# Mutating a nanobody against a YafQ family toxin

The target was a YafQ family toxin of a type II toxin-antitoxin system from Gammaproteobacteria.

Target sequence: MRRSCSRTSAYDVPAGRTHRFKKDVALARRRGKDLSKLRHILERLIAEEPLSDRHRDHPLIGDDVGRSECRVEPDWLLLYKLEGEDIIFERTGPHADLFR

Starting nanobody, numbered sequentially along the chain: QVQLVESGGGLVQAGDSLRLSCAASGRTFSILAMGWFRQAPGKERERVASILARRDSTDYADSVKGRFTISRDNAKRTLYLQMNTLKPEDTAVYYCAAADSFGEDYWGQGTQVTVSS

Structure prediction before any mutation:
Amino acid sequence: MRRSCSRTSAYDVPAGRTHRFKKDVALARRRGKDLSKLRHILERLIAEEPLSDRHRDHPLIGDDVGRSECRVEPDWLLLYKLEGEDIIFERTGPHADLFR
Amino acid sequence: QVQLVESGGGLVQAGDSLRLSCAASGRTFSILAMGWFRQAPGKERERVASILARRDSTDYADSVKGRFTISRDNAKRTLYLQMNTLKPEDTAVYYCAAADSFGEDYWGQGTQVTVSS
Repeated sequence: MRRSCSRTSAYDVPAGRTHRFKKDVALARRRGKDLSKLRHILERLIAEEPLSDRHRDHPLIGDDVGRSECRVEPDWLLLYKLEGEDIIFERTGPHADLFR
Repeated sequence: QVQLVESGGGLVQAGDSLRLSCAASGRTFSILAMGWFRQAPGKERERVASILARRDSTDYADSVKGRFTISRDNAKRTLYLQMNTLKPEDTAVYYCAAADSFGEDYWGQGTQVTVSS
């Protein structure tokens, strides 16, 4: 399905991408977070390699089928979704930002 | 910073083939997707083909299915577009693009493909 957008982006491939994640990453950078930690986790998820236990990667249940949560740091979460062969990084940040 | 440089464009006859290359250089980062886009004069830029880092899953615009093939080398620093059975309507500037996993987009400067009848 093609996304309707006024600007074409490589990130806008079919199966949808959210621009909210990009904003979350920019905010984490402004807050001085070490983005290399986030990058490491994203690379392993893309390669389908397991994360160490300290990241507590786990699928969500109920209405969130296909969605998962893991910890970059104790109060720095990553929310992502698996849709077929695609992976969608949805949100990242502290609990307060993601769950109010 | 990532720089993308396209090559392989040119003037060809309808029915010919061309292979575009895109070399990536610069800082290492997690690439989520790469793709080829094109823009004909007076038209908006459109996606031609994409490839996801996860499982090398590919997707194509309907207008090029069966004629064009996107691929990457094993080092994943070079992206290719094999264009077969070219038509005049394929005439455009072709751009290589990449998206990193943080959502940042990178674009090449483009390479002209002109297909004469």

Every structure and every effect on binding described here was predicted by computation, not measured.

## Trial 1: Position 54

Arginine 54, in the binder's CDR2 loop, was mutated to lysine. It had formed a salt bridge with target Glu48, packed against Glu48, Glu85 and Ile87, and hydrogen-bonded to the backbone of Gly84 and Glu85. The variant was predicted to bind far worse than the starting design, which remained the baseline. It could not be placed reliably on the target. Lysine keeps the charge, so the loss probably reflected arginine's reach and its flat guanidinium group, which can engage several acceptors at once.

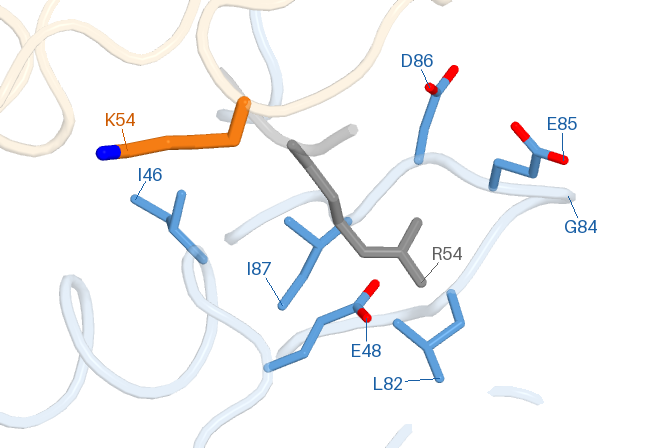
Arginine 54 (old side chain, gray) to lysine (new, orange), with target residues in blue, including Glu48, Gly84, Glu85 and Ile87. The close-ups each come from a single predicted structure, whose polar contacts are dashed; the text counts only contacts that most of the models share.

## Trial 2: Position 102

Phenylalanine 102 in CDR3, which lay against target Val25, Leu35, Leu38, Arg39 and Leu42, was changed to glycine. Predicted binding was far worse. Gly102 only grazed target Phe21, Lys22 and Val25, presumably leaving this largely hydrophobic, helical patch unfilled.

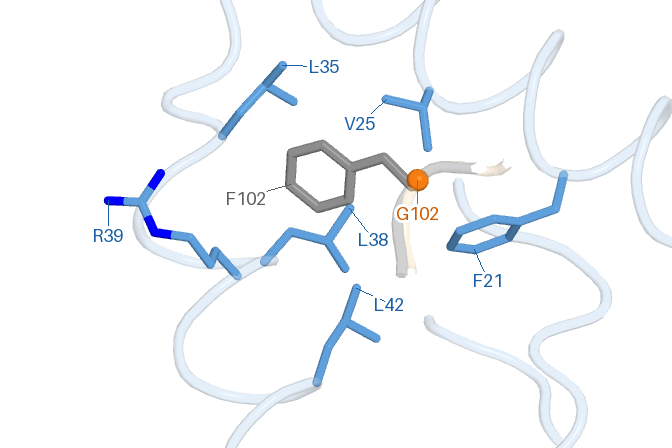
Phenylalanine 102 to glycine, with target Phe21, Val25, Leu35, Leu38, Arg39 and Leu42.

## Trial 3: Positions 32, 101 and 104

This trial combined leucine 32 to phenylalanine in CDR1 with serine 101 to leucine and glutamate 104 to arginine in CDR3. Leu32 had touched target Arg17 and Ile46, Ser101 target Leu42, and Glu104, faintly, target Lys22. The combination was predicted to bind worse.

Phe32 reached target Gly16, Ile46, Ile87 and Phe89, Leu101 added target Glu43, and Arg104 found no lasting partner. Hydrogen bonds from binder Ser30 to target Glu43 and from binder Arg54 to the target's Gly84 backbone disappeared. Extra bulk may have disturbed them, but no single mutation could be blamed.

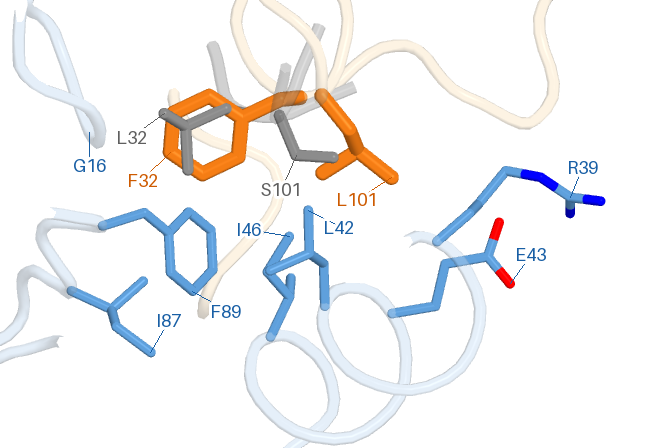
Leucine 32 to phenylalanine and serine 101 to leucine, with target residues including Leu42, Glu43, Ile46 and Phe89.

## Trial 4: Position 29

Phenylalanine 29 in CDR1, only lightly in contact with target Arg39 and Glu43, was mutated to tryptophan. This design was predicted to bind worse. Trp29 packed against both residues and hydrogen-bonded to Glu43, but binder Ser30 and Arg54 lost the same hydrogen bonds as in trial 3. The larger ring apparently gained its contacts at the expense of existing ones.

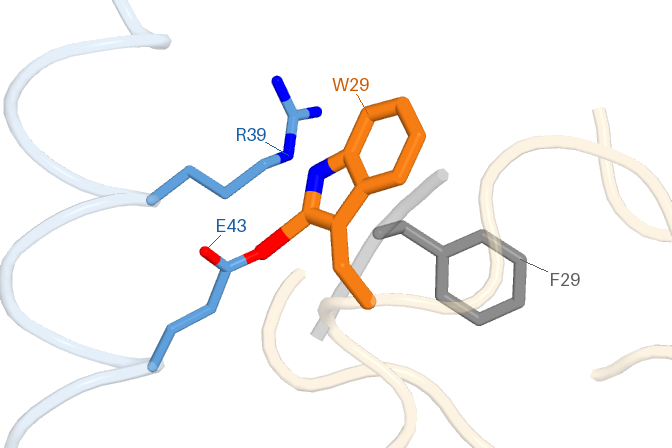
Phenylalanine 29 to tryptophan beside target Arg39 and Glu43, with the old binder laid onto the new pose.

## Trial 5: Positions 50, 101 and 104

The mutations were serine 50 to methionine in CDR2, and serine 101 to methionine and glutamate 104 to tryptophan in CDR3. Ser101 had rested on target Leu42, while positions 50 and 104 had skimmed target Pro14 and Lys22, respectively. The variant was predicted to bind far worse, and no dependable model of the complex emerged. Three larger side chains may have crowded the interface, though there were no contacts to confirm this.

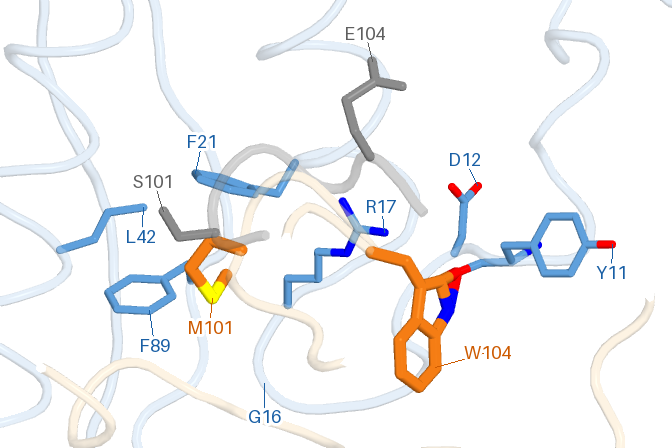
Serine 101 to methionine and glutamate 104 to tryptophan, with target residues including Tyr11, Arg17, Phe21 and Leu42.

## Trial 6: Position 29

Binder phenylalanine 29, at the fringe of target Arg39 and Glu43, was changed to methionine. Predicted binding was about the same, and the baseline was kept. Met29 scarcely reached Glu43, while binder Ser30 traded its hydrogen bond to that residue for packing against target Arg39. The aromatic ring at position 29 therefore seemed dispensable.

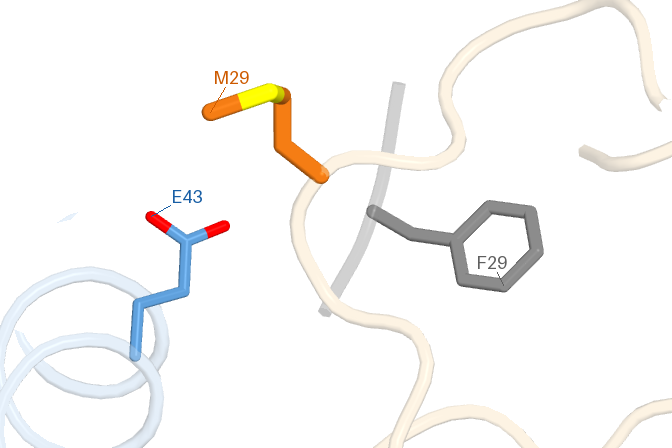
Phenylalanine 29 to methionine near target Glu43, with the old binder superimposed on the new pose.

## Trial 7: Position 102

Binder phenylalanine 102, seated among target Val25, Leu35, Leu38, Arg39 and Leu42, was mutated to proline. The mutant was predicted to bind worse. Pro102 retained only Arg39 and Leu42 of those partners, and new salt bridges joined binder Asp100 to target Arg39 and binder Asp105 to target Lys22. These bridges and the partial coverage of the patch may explain why proline cost less than glycine.

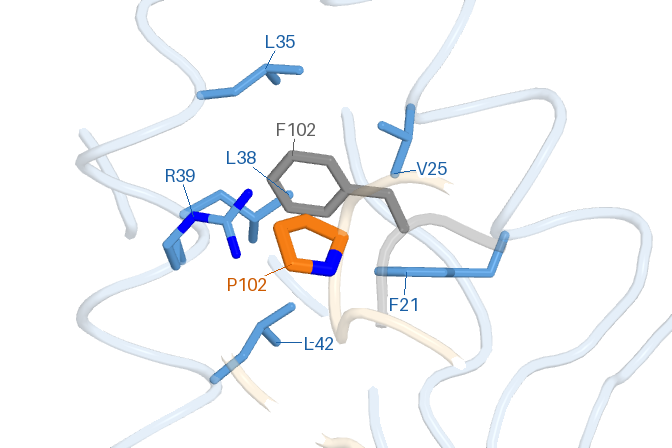
Phenylalanine 102 to proline, with target residues including Val25, Leu35, Arg39 and Leu42.

## Trial 8: Positions 29, 52 and 105

Each CDR received one mutation: phenylalanine 29 to isoleucine, leucine 52 to phenylalanine and aspartate 105 to glutamate. Leu52 had packed against target Asp86, whereas Phe29 had only brushed target Arg39 and Glu43, and Asp105 target Ser9 and Tyr11. The variant was predicted to bind better, and all three mutations entered the baseline.

Ile29 now rested on target Arg39 and Phe52 on target Ser9 and Asp86, while Glu105 lightly touched target Ala10 and Tyr11. The pose shifted, bringing binder Leu32, Ala33 and Arg47 against target Phe89, Tyr11 and Asp12, respectively. Closer engagement of the target's N-terminal loop plausibly helped, but the credit belonged to the set as a whole.

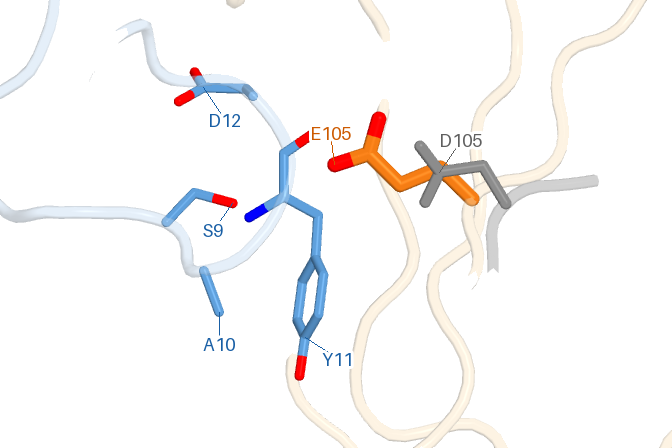
Aspartate 105 to glutamate, with target Ser9, Ala10, Tyr11 and Asp12.

## Trial 9: Position 32

Binder leucine 32, which in the new baseline contacted target Tyr11, Ile46 and Phe89, was changed to isoleucine. The result was predicted to bind far worse. In a shifted pose, Ile32 kept only target Ile46, binder Ser30 left target Glu43, and binder Arg47 lost its packing on target Asp12. The two side chains are isomers, so the likely cause was shape: isoleucine branches closer to the backbone.

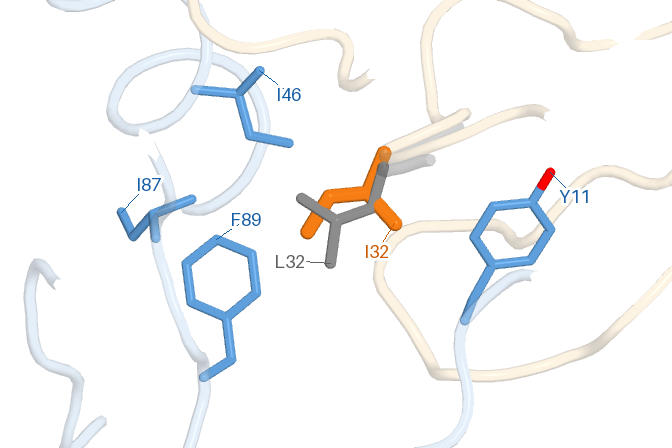
Leucine 32 to isoleucine, with target Tyr11, Ile46, Ile87 and Phe89.

## Trial 10: Positions 29, 57 and 102

Isoleucine 29 to aspartate, serine 57 to glycine and phenylalanine 102 to serine were made together in the binder. The old residues had touched, in turn, target Arg39, Glu85 and the hydrophobic patch around Leu38. Predicted binding was far worse, with no trustworthy placement on the target. Losing the Phe102 ring could have sufficed, judging from trial 2, although the other mutations may have contributed.

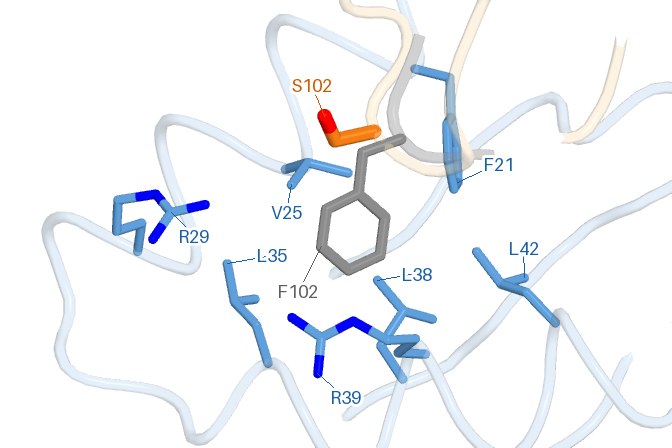
Phenylalanine 102 to serine, with the variant laid onto the baseline pose near target Val25, Leu35, Leu38 and Leu42.

## Trial 11: Position 32

Binder leucine 32, the partner of target Tyr11, Ile46 and Phe89, was mutated to asparagine. The design was predicted to bind worse. Asn32 touched target Ala15 and Ile46 and hydrogen-bonded to the Ala15 backbone. The binder shifted, gaining contacts with target Val13 and Pro14 but losing the salt bridge from its Arg47 to target Asp12. The new contacts apparently did not repay the loss of that bridge and of packing on the aromatic rings.

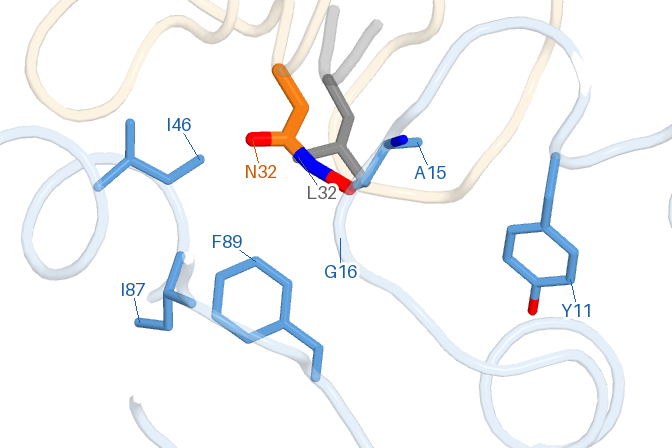
Leucine 32 to asparagine, with target residues including Tyr11, Ala15, Ile46 and Phe89.

## Trial 12: Position 102

Binder phenylalanine 102 was changed to tryptophan at its site against target Val25, Leu35, Leu38, Arg39 and Leu42. This variant was predicted to bind far worse. Trp102 touched the same residues, so its contacts did not explain the loss. The pose did shift, suggesting that the larger indole could be accommodated only by moving the binder.

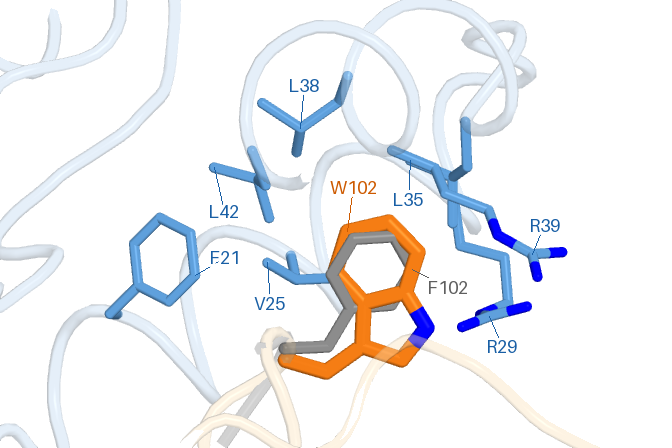
Phenylalanine 102 to tryptophan, with target residues including Val25, Leu35, Leu38, Arg39 and Leu42.

## Trial 13: Position 55

Arginine 55 in CDR2 was mutated to glycine. It had lain against target Glu48 and Glu85, forming a salt bridge with the former. Binding was predicted to be far worse. Gly55 hardly reached Glu85, and as the pose moved, binder Leu32 and Ala33 lost target Tyr11. The arginine probably helped anchor CDR2 to this acidic patch, and glycine may also have loosened the loop.

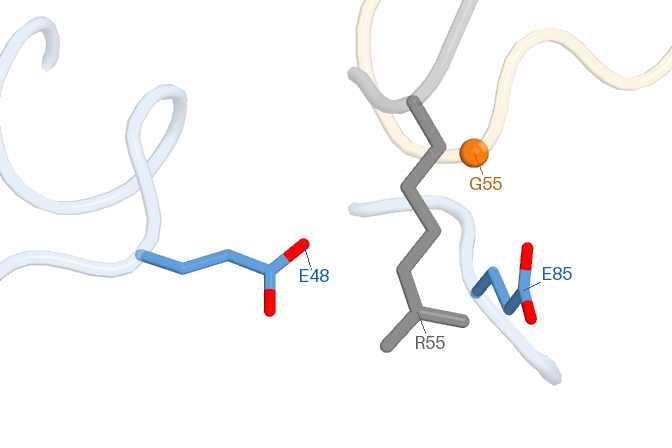
Arginine 55 to glycine, with target Glu48 and Glu85.

## Trial 14: Positions 29, 32 and 102

The binder mutations were isoleucine 29 to aspartate, leucine 32 to asparagine and phenylalanine 102 to lysine. Ile29 had contacted target Arg39; Leu32, target Tyr11, Ile46 and Phe89; and Phe102, the hydrophobic helical patch. The combination was predicted to bind far worse. The binder adopted a different pose, with Asn32 on target Leu82 and neither charged newcomer in sustained contact. Removing so much hydrophobic surface at once likely undid the original binding mode.

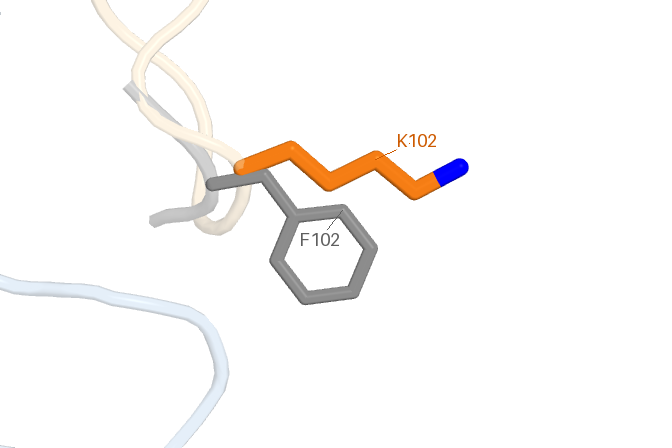
Phenylalanine 102 to lysine, with the old binder laid onto the new pose and no target residue near enough to draw.

## Trial 15: Position 101

Serine 101 in CDR3, which rested against target Leu42, was changed to threonine. The mutant was predicted to bind better and became the baseline. Thr101 still touched Leu42, and binder Ser30 gained target Arg39, while binder Leu32, Phe52 and Glu104 lost packing on target Phe89, Asp86 and Lys22, respectively. These changes offered no clear explanation. The added methyl group may have improved the local fit or steadied the loop beside binder Phe102.

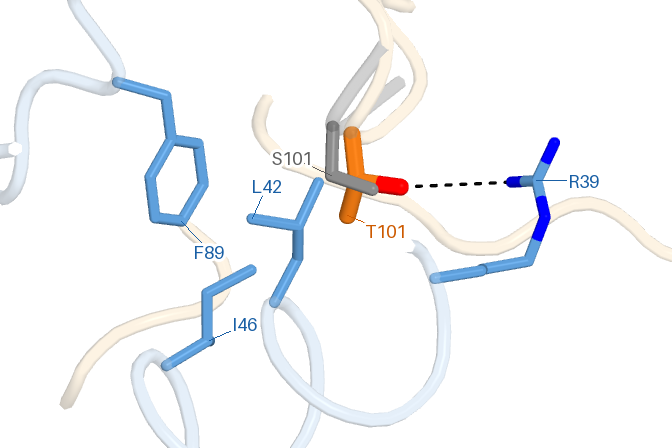
Serine 101 to threonine, with target Arg39, Leu42, Ile46 and Phe89.

## Trial 16: Positions 52, 54 and 99

This trial joined phenylalanine 52 to isoleucine and arginine 54 to lysine in CDR2 with alanine 99 to methionine in CDR3. Phe52 and Ala99 had both touched target Tyr11, and Phe52 also target Asp12. Arg54 had engaged target Ile46, Glu48, Ile87 and the Glu85 backbone. The variant was predicted to bind far worse, and its position on the target was uncertain. Lysine 54 alone had behaved similarly in trial 1, making it a plausible cause without clearing the other two.

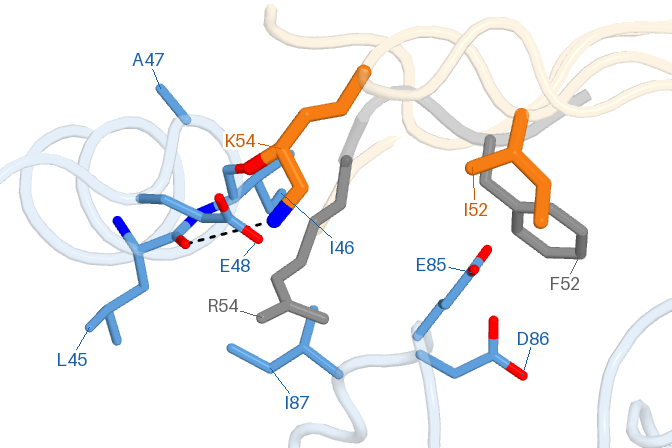
Arginine 54 to lysine and phenylalanine 52 to isoleucine, with target residues including Ile46, Glu48, Glu85 and Ile87.

## Trial 17: Position 100

Aspartate 100 in CDR3, which had no persistent contact with the target, was mutated to valine. Predicted binding was far worse. Val100 made no lasting contact either; binder Phe52 regained target Asp86, and binder Ser30 lost target Arg39. Such small changes did not account for the outcome. The aspartate may instead have supported the loop conformation that presents binder Thr101 and Phe102.

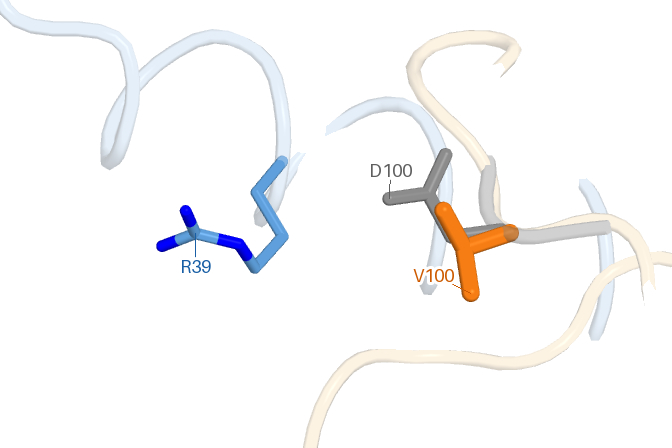
Aspartate 100 to valine, with target Arg39.

## Trial 18: Position 32

Binder leucine 32, now packed against target Tyr11 and Ile46, was changed to glycine. The design was predicted to bind worse. Gly32 merely brushed target Arg17, which gained a hydrogen bond from the backbone of binder Thr101. Lost hydrophobic packing was the likely cost. Isoleucine had caused a larger drop, albeit from an earlier baseline, suggesting that a misfitting side chain here could be more disruptive than none.

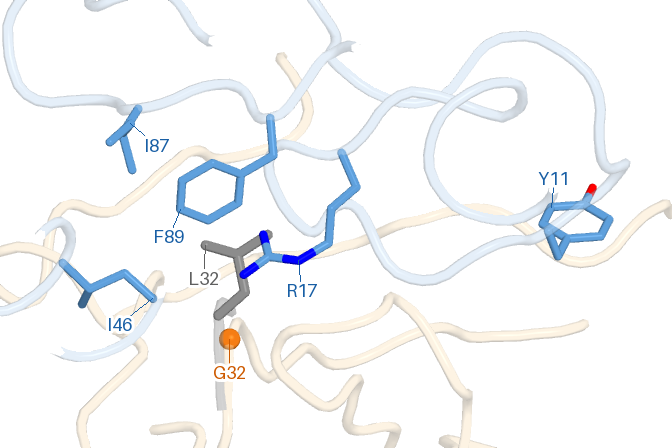
Leucine 32 to glycine, with target Tyr11, Arg17, Ile46, Ile87 and Phe89.

## Trial 19: Positions 52, 101 and 105

The binder mutations were phenylalanine 52 to arginine, threonine 101 to serine and glutamate 105 to serine. Phe52 had touched target Tyr11 and Asp12, and Thr101 target Leu42, while Glu105 had hydrogen-bonded to target Ser9 and the Ala10 backbone. The variant was predicted to bind worse.

Arg52 formed a salt bridge with target Asp86, Ser101 touched target Leu42 and Phe89, and Ser105 had no stable partner. Reversing trial 15 and giving up contacts with the target's N-terminal loop probably both mattered, though their effects were not separated.

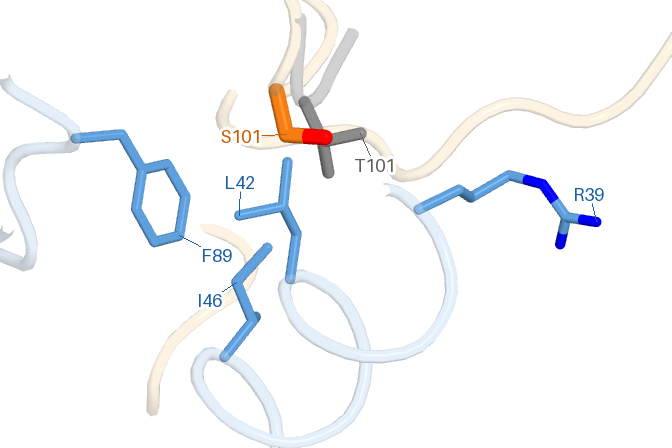
Threonine 101 to serine, with target Arg39, Leu42, Ile46 and Phe89.

## The final design

The best design was the baseline set in trial 15, which was predicted to bind far better than the starting nanobody and had a confidently modelled interface. It carried phenylalanine 29 to isoleucine, leucine 52 to phenylalanine, serine 101 to threonine and aspartate 105 to glutamate.

Final sequence: QVQLVESGGGLVQAGDSLRLSCAASGRTISILAMGWFRQAPGKERERVASIFARRDSTDYADSVKGRFTISRDNAKRTLYLQMNTLKPEDTAVYYCAAADTFGEEYWGQGTQVTVSS

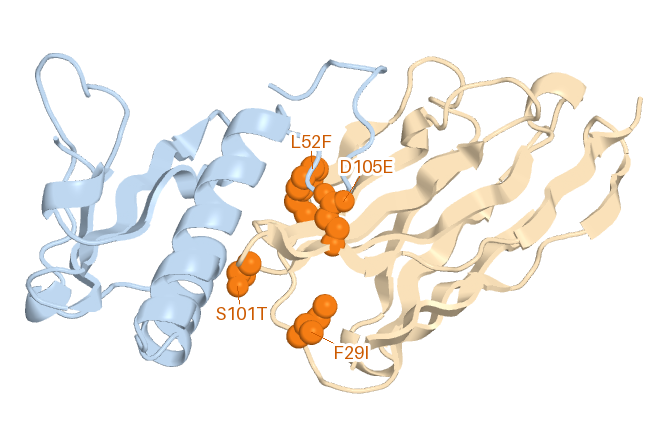
The final complex, with the target pale blue, the binder pale orange and the side chains that differ from the start as orange spheres.

## What this target wants from a binder

The predictions favored three anchors on the binder. Phenylalanine at 102 suited the target's hydrophobic helical patch, where both smaller and larger residues fared worse. Leucine at 32 suited target Tyr11 and Ile46. Arginines at 54 and 55 suited the acidic region around target Glu48 and Glu85, and at 54 positive charge alone was insufficient.

Around these anchors, the predictions favored threonine at 101 and keeping aspartate at 100, despite its lack of contacts. Binder Ile29, Phe52 and Glu105 were favored as a group, the latter two ultimately engaging the target's loop from Ser9 to Asp12. Position 29 tolerated methionine but not tryptophan.

The changes to avoid, by these predictions, were stripping side chains from the anchors, making the hydrophobic ones polar, and adding bulk at 101 and 104 alongside other enlargements. Even conservative replacements at the anchors, namely isoleucine at 32, lysine at 54 and tryptophan at 102, were predicted to bind far worse.